# Fitting a minibinder to a bacterial thioredoxin

The target is a thiol-disulfide isomerase or thioredoxin from Bacillales, possibly one domain of a larger protein.

Target sequence: MALRLRTDMPELKGATEWINGEIDQESLDGKPVLIHFWSVSCGLCKASMPDVLKIRDDYREKGLQVIGIHMPRSEKDTNIDLVKETIEKHEMTHPQAVDNKHAIVDAFENEFVPAFFLYDEEGKLRHRSAGEKALSMMKKPLERVLGTID

Starting minibinder, 79 residues: GRAKEAFWQRLLAAFDYLQDPDLEDSEEVAAGLRRLGDEILRYYEPVQGEAERERFMRMIAGKSALDIVLELMIFLQNQ

Two binder helices form most of the interface. On helix 1, W8 and F15 rest against target M137, and D16 pairs with target K140. On helix 4, L66 and L70 cover target L5, I74 lies against target F112, S129 and A130, and E71 pairs with target R128. From a loop, binder E24 forms salt bridges with target R6 and R144.

All structures and outcomes here are computed predictions, untested by experiment. Each candidate adds mutations to the baseline, the best binder so far, and is compared with it.

## The loop after helix 1

The first candidate changes E to Y at position 24 and N to S at position 78, and is predicted to associate far less readily. Y24 touches target R6 and hydrogen-bonds to R144, while S78 keeps the contact with target F112. Losing both of E24's salt bridges is the likelier cause, since a neutral ring cannot balance two arginines.

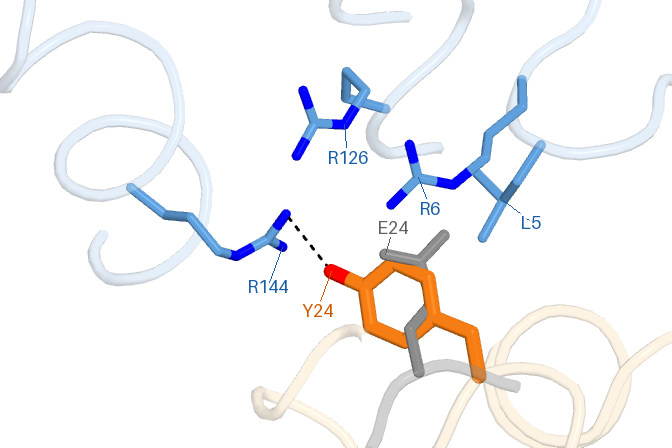
E to Y at position 24 near target R6 and R144, with the old side chain gray, the new one orange and target residues blue. Throughout, dashed lines are the polar contacts of just the one model drawn; the text follows the consensus of the predictions, so the two can differ.

Carrying L to W at position 18 and P to H at position 21, the binder is expected to attach much less firmly. Both original residues only graze target R144, and the candidate has no reliable pose. Added bulk or the loss of proline's stiffness may disturb the loop.

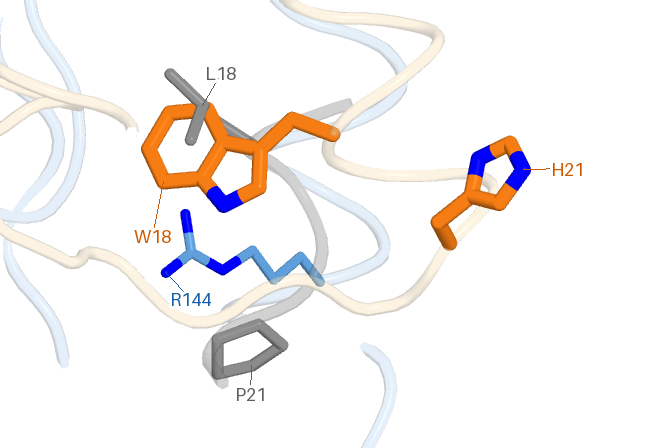
L to W at position 18 and P to H at position 21 near target R144, overlaid on the baseline pose.

With E to M at position 24 and D to S at position 67, predicted binding worsens sharply. No convincing pose emerges. Two acids leave a basic surface together: E24 with its salt bridges, and D67, which touches target R4 and hydrogen-bonds to the backbone of target L5.

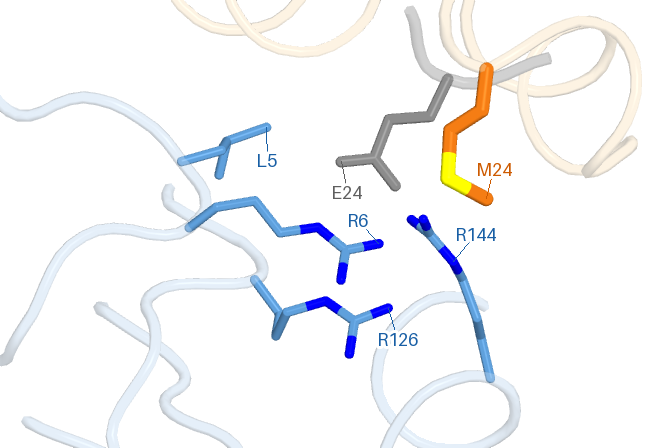
E to M at position 24 near target R6 and R144, overlaid on the baseline pose.

Changing E to S at position 24 and N to K at position 78 makes modelled association much weaker, again with uncertain placement. Serine is short and uncharged, a poor partner for the target's arginines, though the lysine replacing N78 beside target F112 could also contribute.

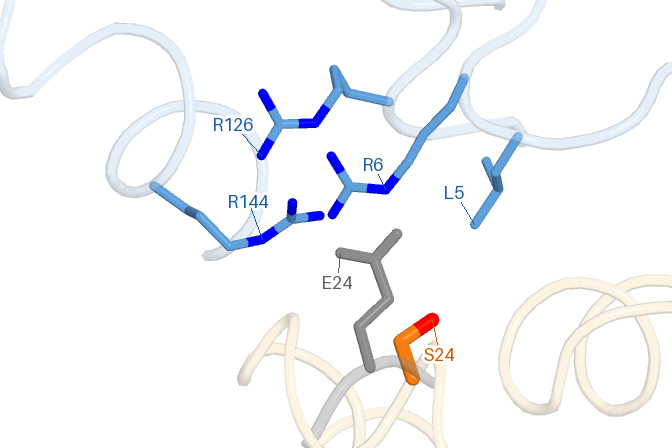
E to S at position 24 near target R6 and R144.

With E to R at position 24 and I to L at position 74, the binder is predicted to hold far less firmly. It shifts to a different pose, where neither residue keeps a stable target contact. Arginine would face like charges at the old site, and leucine may fit target F112, S129 and A130 less well than isoleucine.

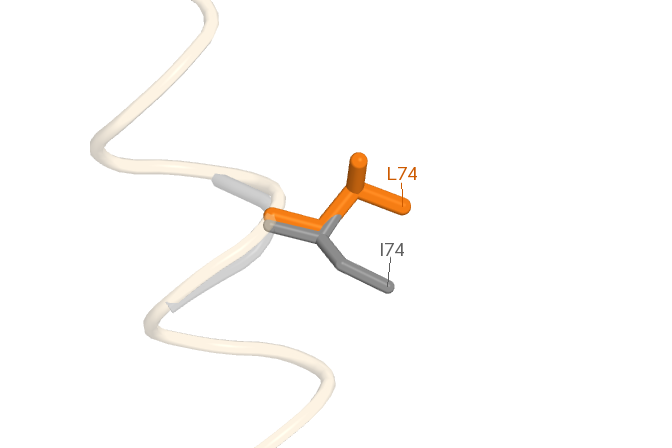
I to L at position 74, with the old binder overlaid on the new pose and no target residue near enough to draw.

## Helix 1 and the far end of helix 4

Computed binding with F to Y at position 15 and M to R at position 57 worsens. Y15 gains a hydrogen bond to the backbone of target M137 but loses F15's contact with P141. Binder W8, E24 and L70 also lose contacts, with target M137, R144 and H127 respectively. Position 57 has no lasting target contact either way, so any effect there is probably indirect.

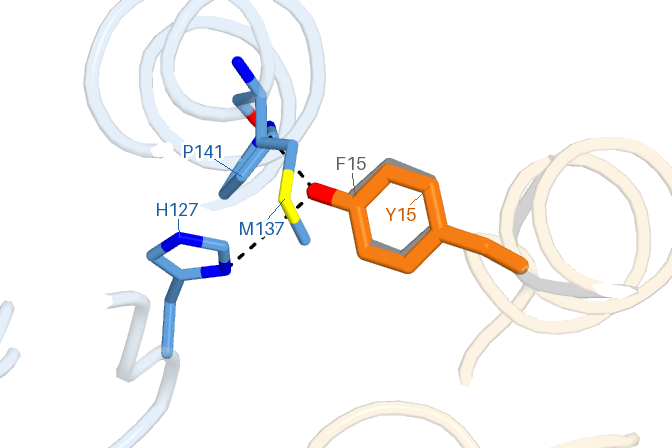
F to Y at position 15 among target H127, M137 and P141.

A candidate with W to F at position 8 and E to D at position 24 is predicted to associate far less readily. Its pose is unresolved. Aspartate keeps the charge but may fall short of the target's arginines, and phenylalanine offers less surface to target K133 and M137.

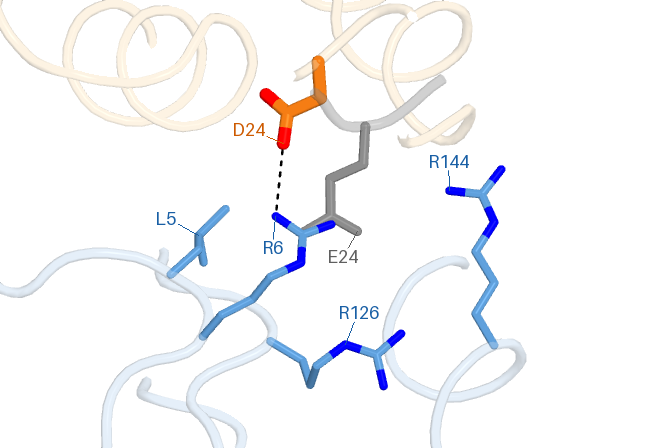
E to D at position 24 near target R6 and R144.

Carrying D to K at position 22 and Q to N at position 77, the binder is expected to attach more firmly, and this becomes the baseline. Q77 hydrogen-bonds to the backbone of target A130, E132 and K133, whereas the shorter N77 keeps only the A130 bond and still touches K133. Binder I74 gains a contact with target R128, and position 22 makes no consistent contact. These changes do not clearly explain the gain.

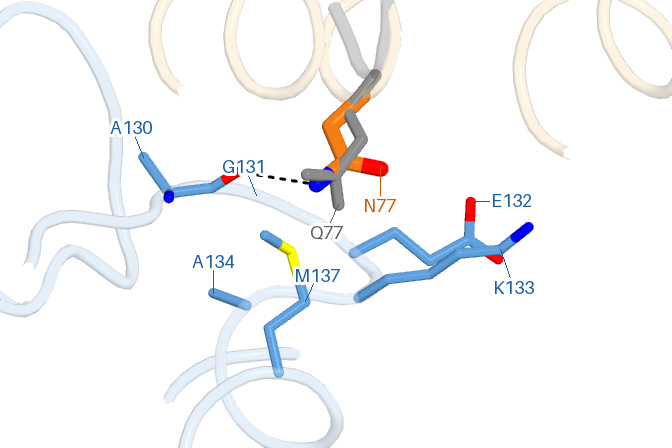
Q to N at position 77 beside target A130, G131, E132 and K133.

With Q to Y at position 19 and I to Y at position 74, predicted binding drops steeply. No dependable pose remains. Q19 normally lies against target K140 and bonds to R144, and I74 sits close to the target's strand, so the large rings may not fit.

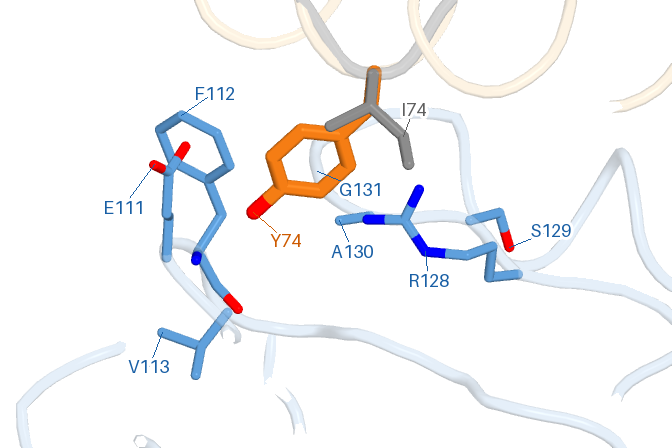
I to Y at position 74 near target F112, R128, S129 and A130, overlaid on the baseline pose.

## Helix 4 and the loop leading into it

Changing D to Q at position 67 and E to W at position 71 gives a candidate modelled to associate much less readily. It cannot be placed with confidence. Losing the acid beside target R4 and the salt bridge to target R128 plausibly spoils the charge match.

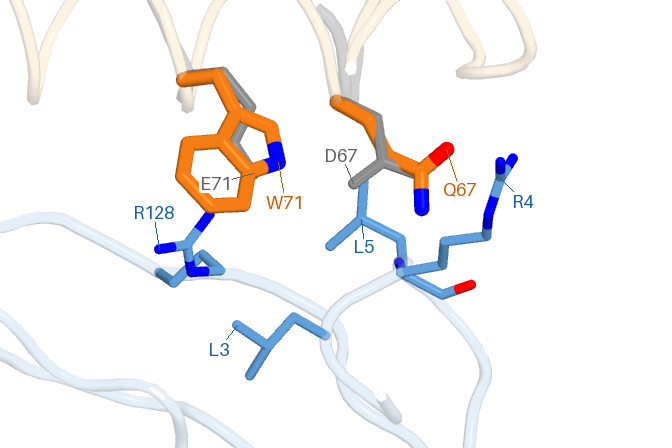
D to Q at position 67 and E to W at position 71 near target R4, L5 and R128, overlaid on the baseline pose.

With D to T at position 16 and K to R at position 63, the binder is predicted to attach about as firmly, so the baseline stays. T16 gives up the salt bridge to target K140. R63 bonds to the backbone of target A2 but sits near the like charge of target R4. Gains and losses may cancel.

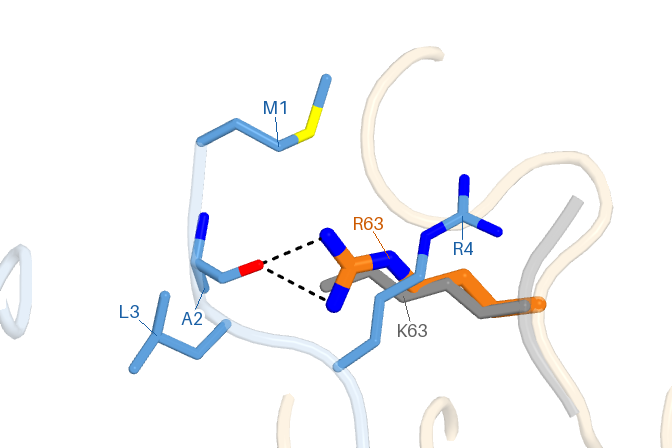
K to R at position 63 near target A2 and R4.

Expected binding with K to Y at position 63 and N to E at position 77 roughly holds, and neither is kept. Y63 rests on target R4 as lysine does. E77 trades the backbone bond at target A130 for bonds at E132 and K133, suggesting that this loop accepts several polar partners.

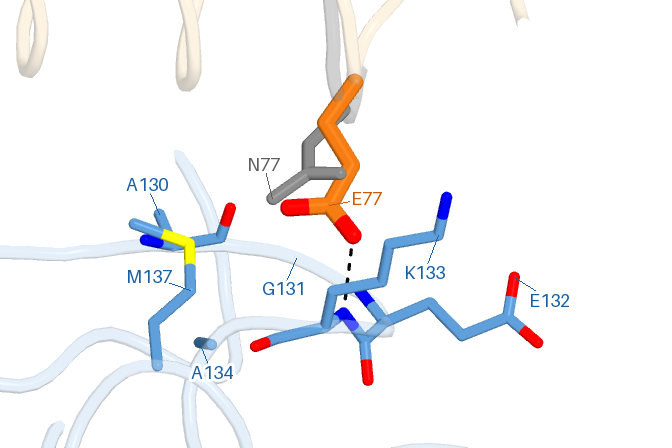
N to E at position 77 beside target A130, E132 and K133.

The candidate with L to E at position 66 and N to T at position 77 is predicted to associate far less readily. T77 preserves asparagine's contacts. E66 still touches target L5 and forms salt bridges with R6 and R144, but binder E24 loses R6 and binder P21 loses R144. The new acid may compete with E24 while placing a charge against a hydrophobic residue.

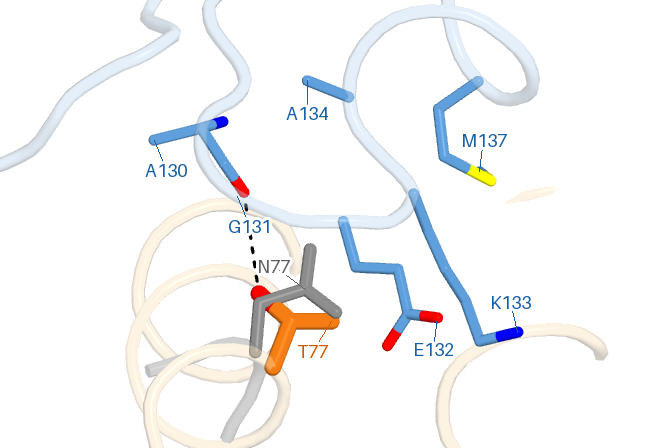
N to T at position 77 beside target A130 and K133.

Carrying M to A at position 73 and N to Q at position 78, the binder should attach about equally firmly by prediction, leaving the baseline unchanged. A73 still touches target M137, and Q78 still touches F112. Binder L12 now reaches M137, perhaps compensating for the smaller side chain, while I74 loses target R128.

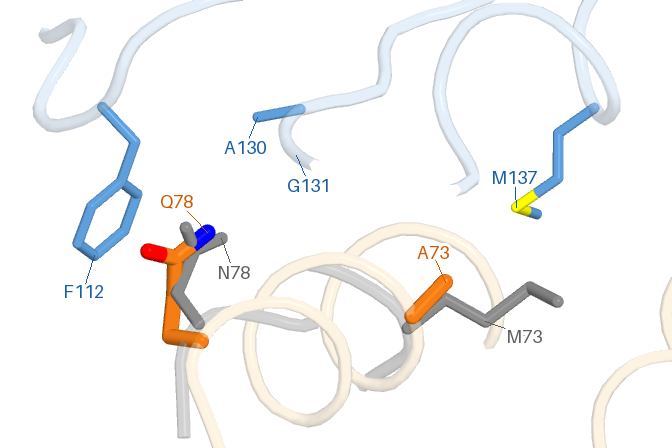
M to A at position 73 and N to Q at position 78 near target M137 and F112.

## Around target M137 and the N-terminus

With W to Q at position 8 and Q to E at position 19, modelled binding stays about level, and neither is kept. Q8 loses tryptophan's contacts with target K133 and M137, while E19 stays by K140 and R144. New contacts may compensate: binder L12 touches target M137, and binder K4 and N77 engage target E132.

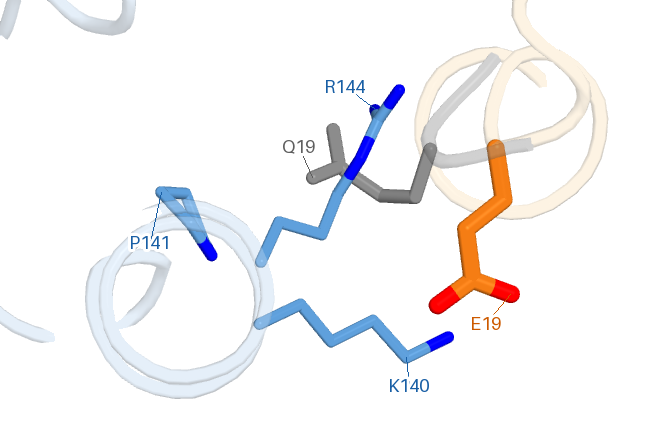
Q to E at position 19 near target K140 and R144.

Changing F to Y at position 15 and K to W at position 63 yields a candidate predicted to associate more readily, and it becomes the baseline. Y15 touches target H127 and again bonds to the backbone of M137. W63 lies against target R4, replacing a like charge with a broad ring. Binder D67 gains a salt bridge to R4, binder K4 pairs with target E132, and binder N78 bonds to the backbone of target A130. Since Y15 fares worse alongside R57, its value may depend on context.

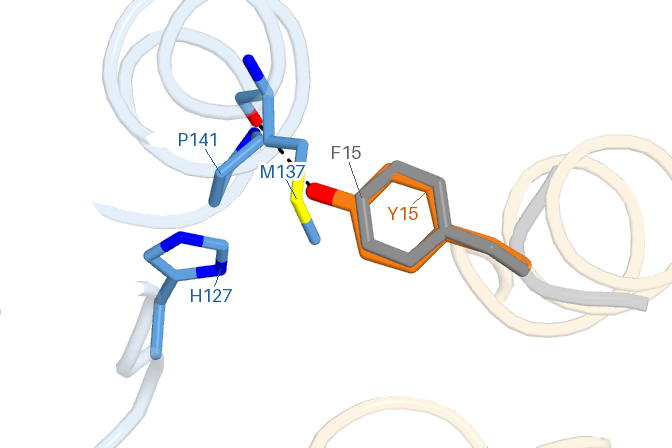
F to Y at position 15 among target H127, M137 and P141.

With M to K at position 59 and M to A at position 73, the binder is expected to attach more firmly, and both mutations are kept. Position 59 only brushes target M1 before and after, and A73 maintains the M137 contact. Binder Y15 gains a hydrogen bond to target H127, while I74 loses target R128. Alanine may let the helices settle differently, but its earlier pairing brings no predicted gain, so the credit is uncertain.

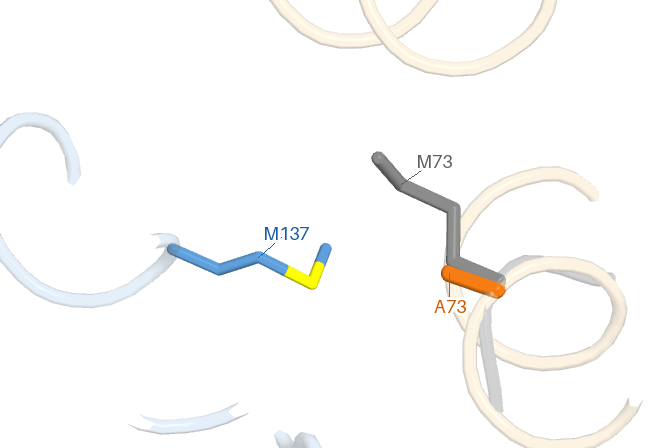
M to A at position 73 beside target M137.

## What this target wants

That candidate is the best overall, with a confidently modelled interface and predicted binding far better than the start. It carries Y15, K22, K59, W63, A73 and N77.

Final sequence: GRAKEAFWQRLLAAYDYLQDPKLEDSEEVAAGLRRLGDEILRYYEPVQGEAERERFMRKIAGWSALDIVLELAIFLNNQ

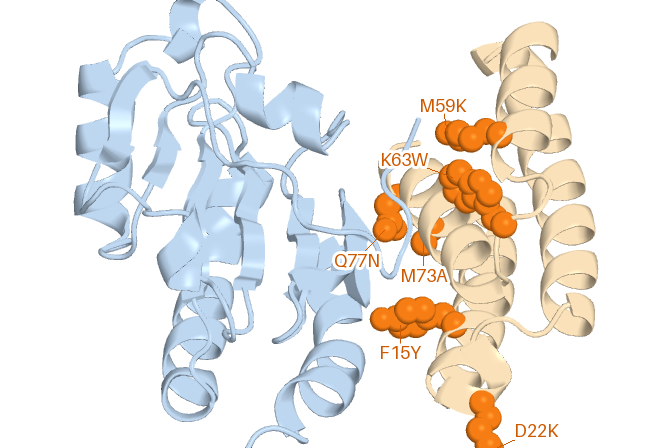
The whole final complex, with the target pale blue, the binder pale orange and side chains that differ from the start as orange spheres.

Because mutations come in pairs, preferences at single positions are inferences. The predictions favor acids facing the target's arginines: binder E24 at R6, D67 at R4 and E71 at R128. Every candidate replacing E24 fares far worse, even with aspartate.

They also favor hydrophobic L66 and L70 over target L5, isoleucine at position 74 against target F112 and the adjacent strand, and an aromatic at position 15 between target H127 and M137. Tryptophan at position 63 and alanine at 73 suit the best design, as does a polar residue at 77 that bonds to the target's backbone. Positions 8 and 16 appear more forgiving.

The predictions argue against removing the arginine-facing acids, adding a competing acid at position 66, or putting bulky rings at positions 18 and 21 or against the strand at 74.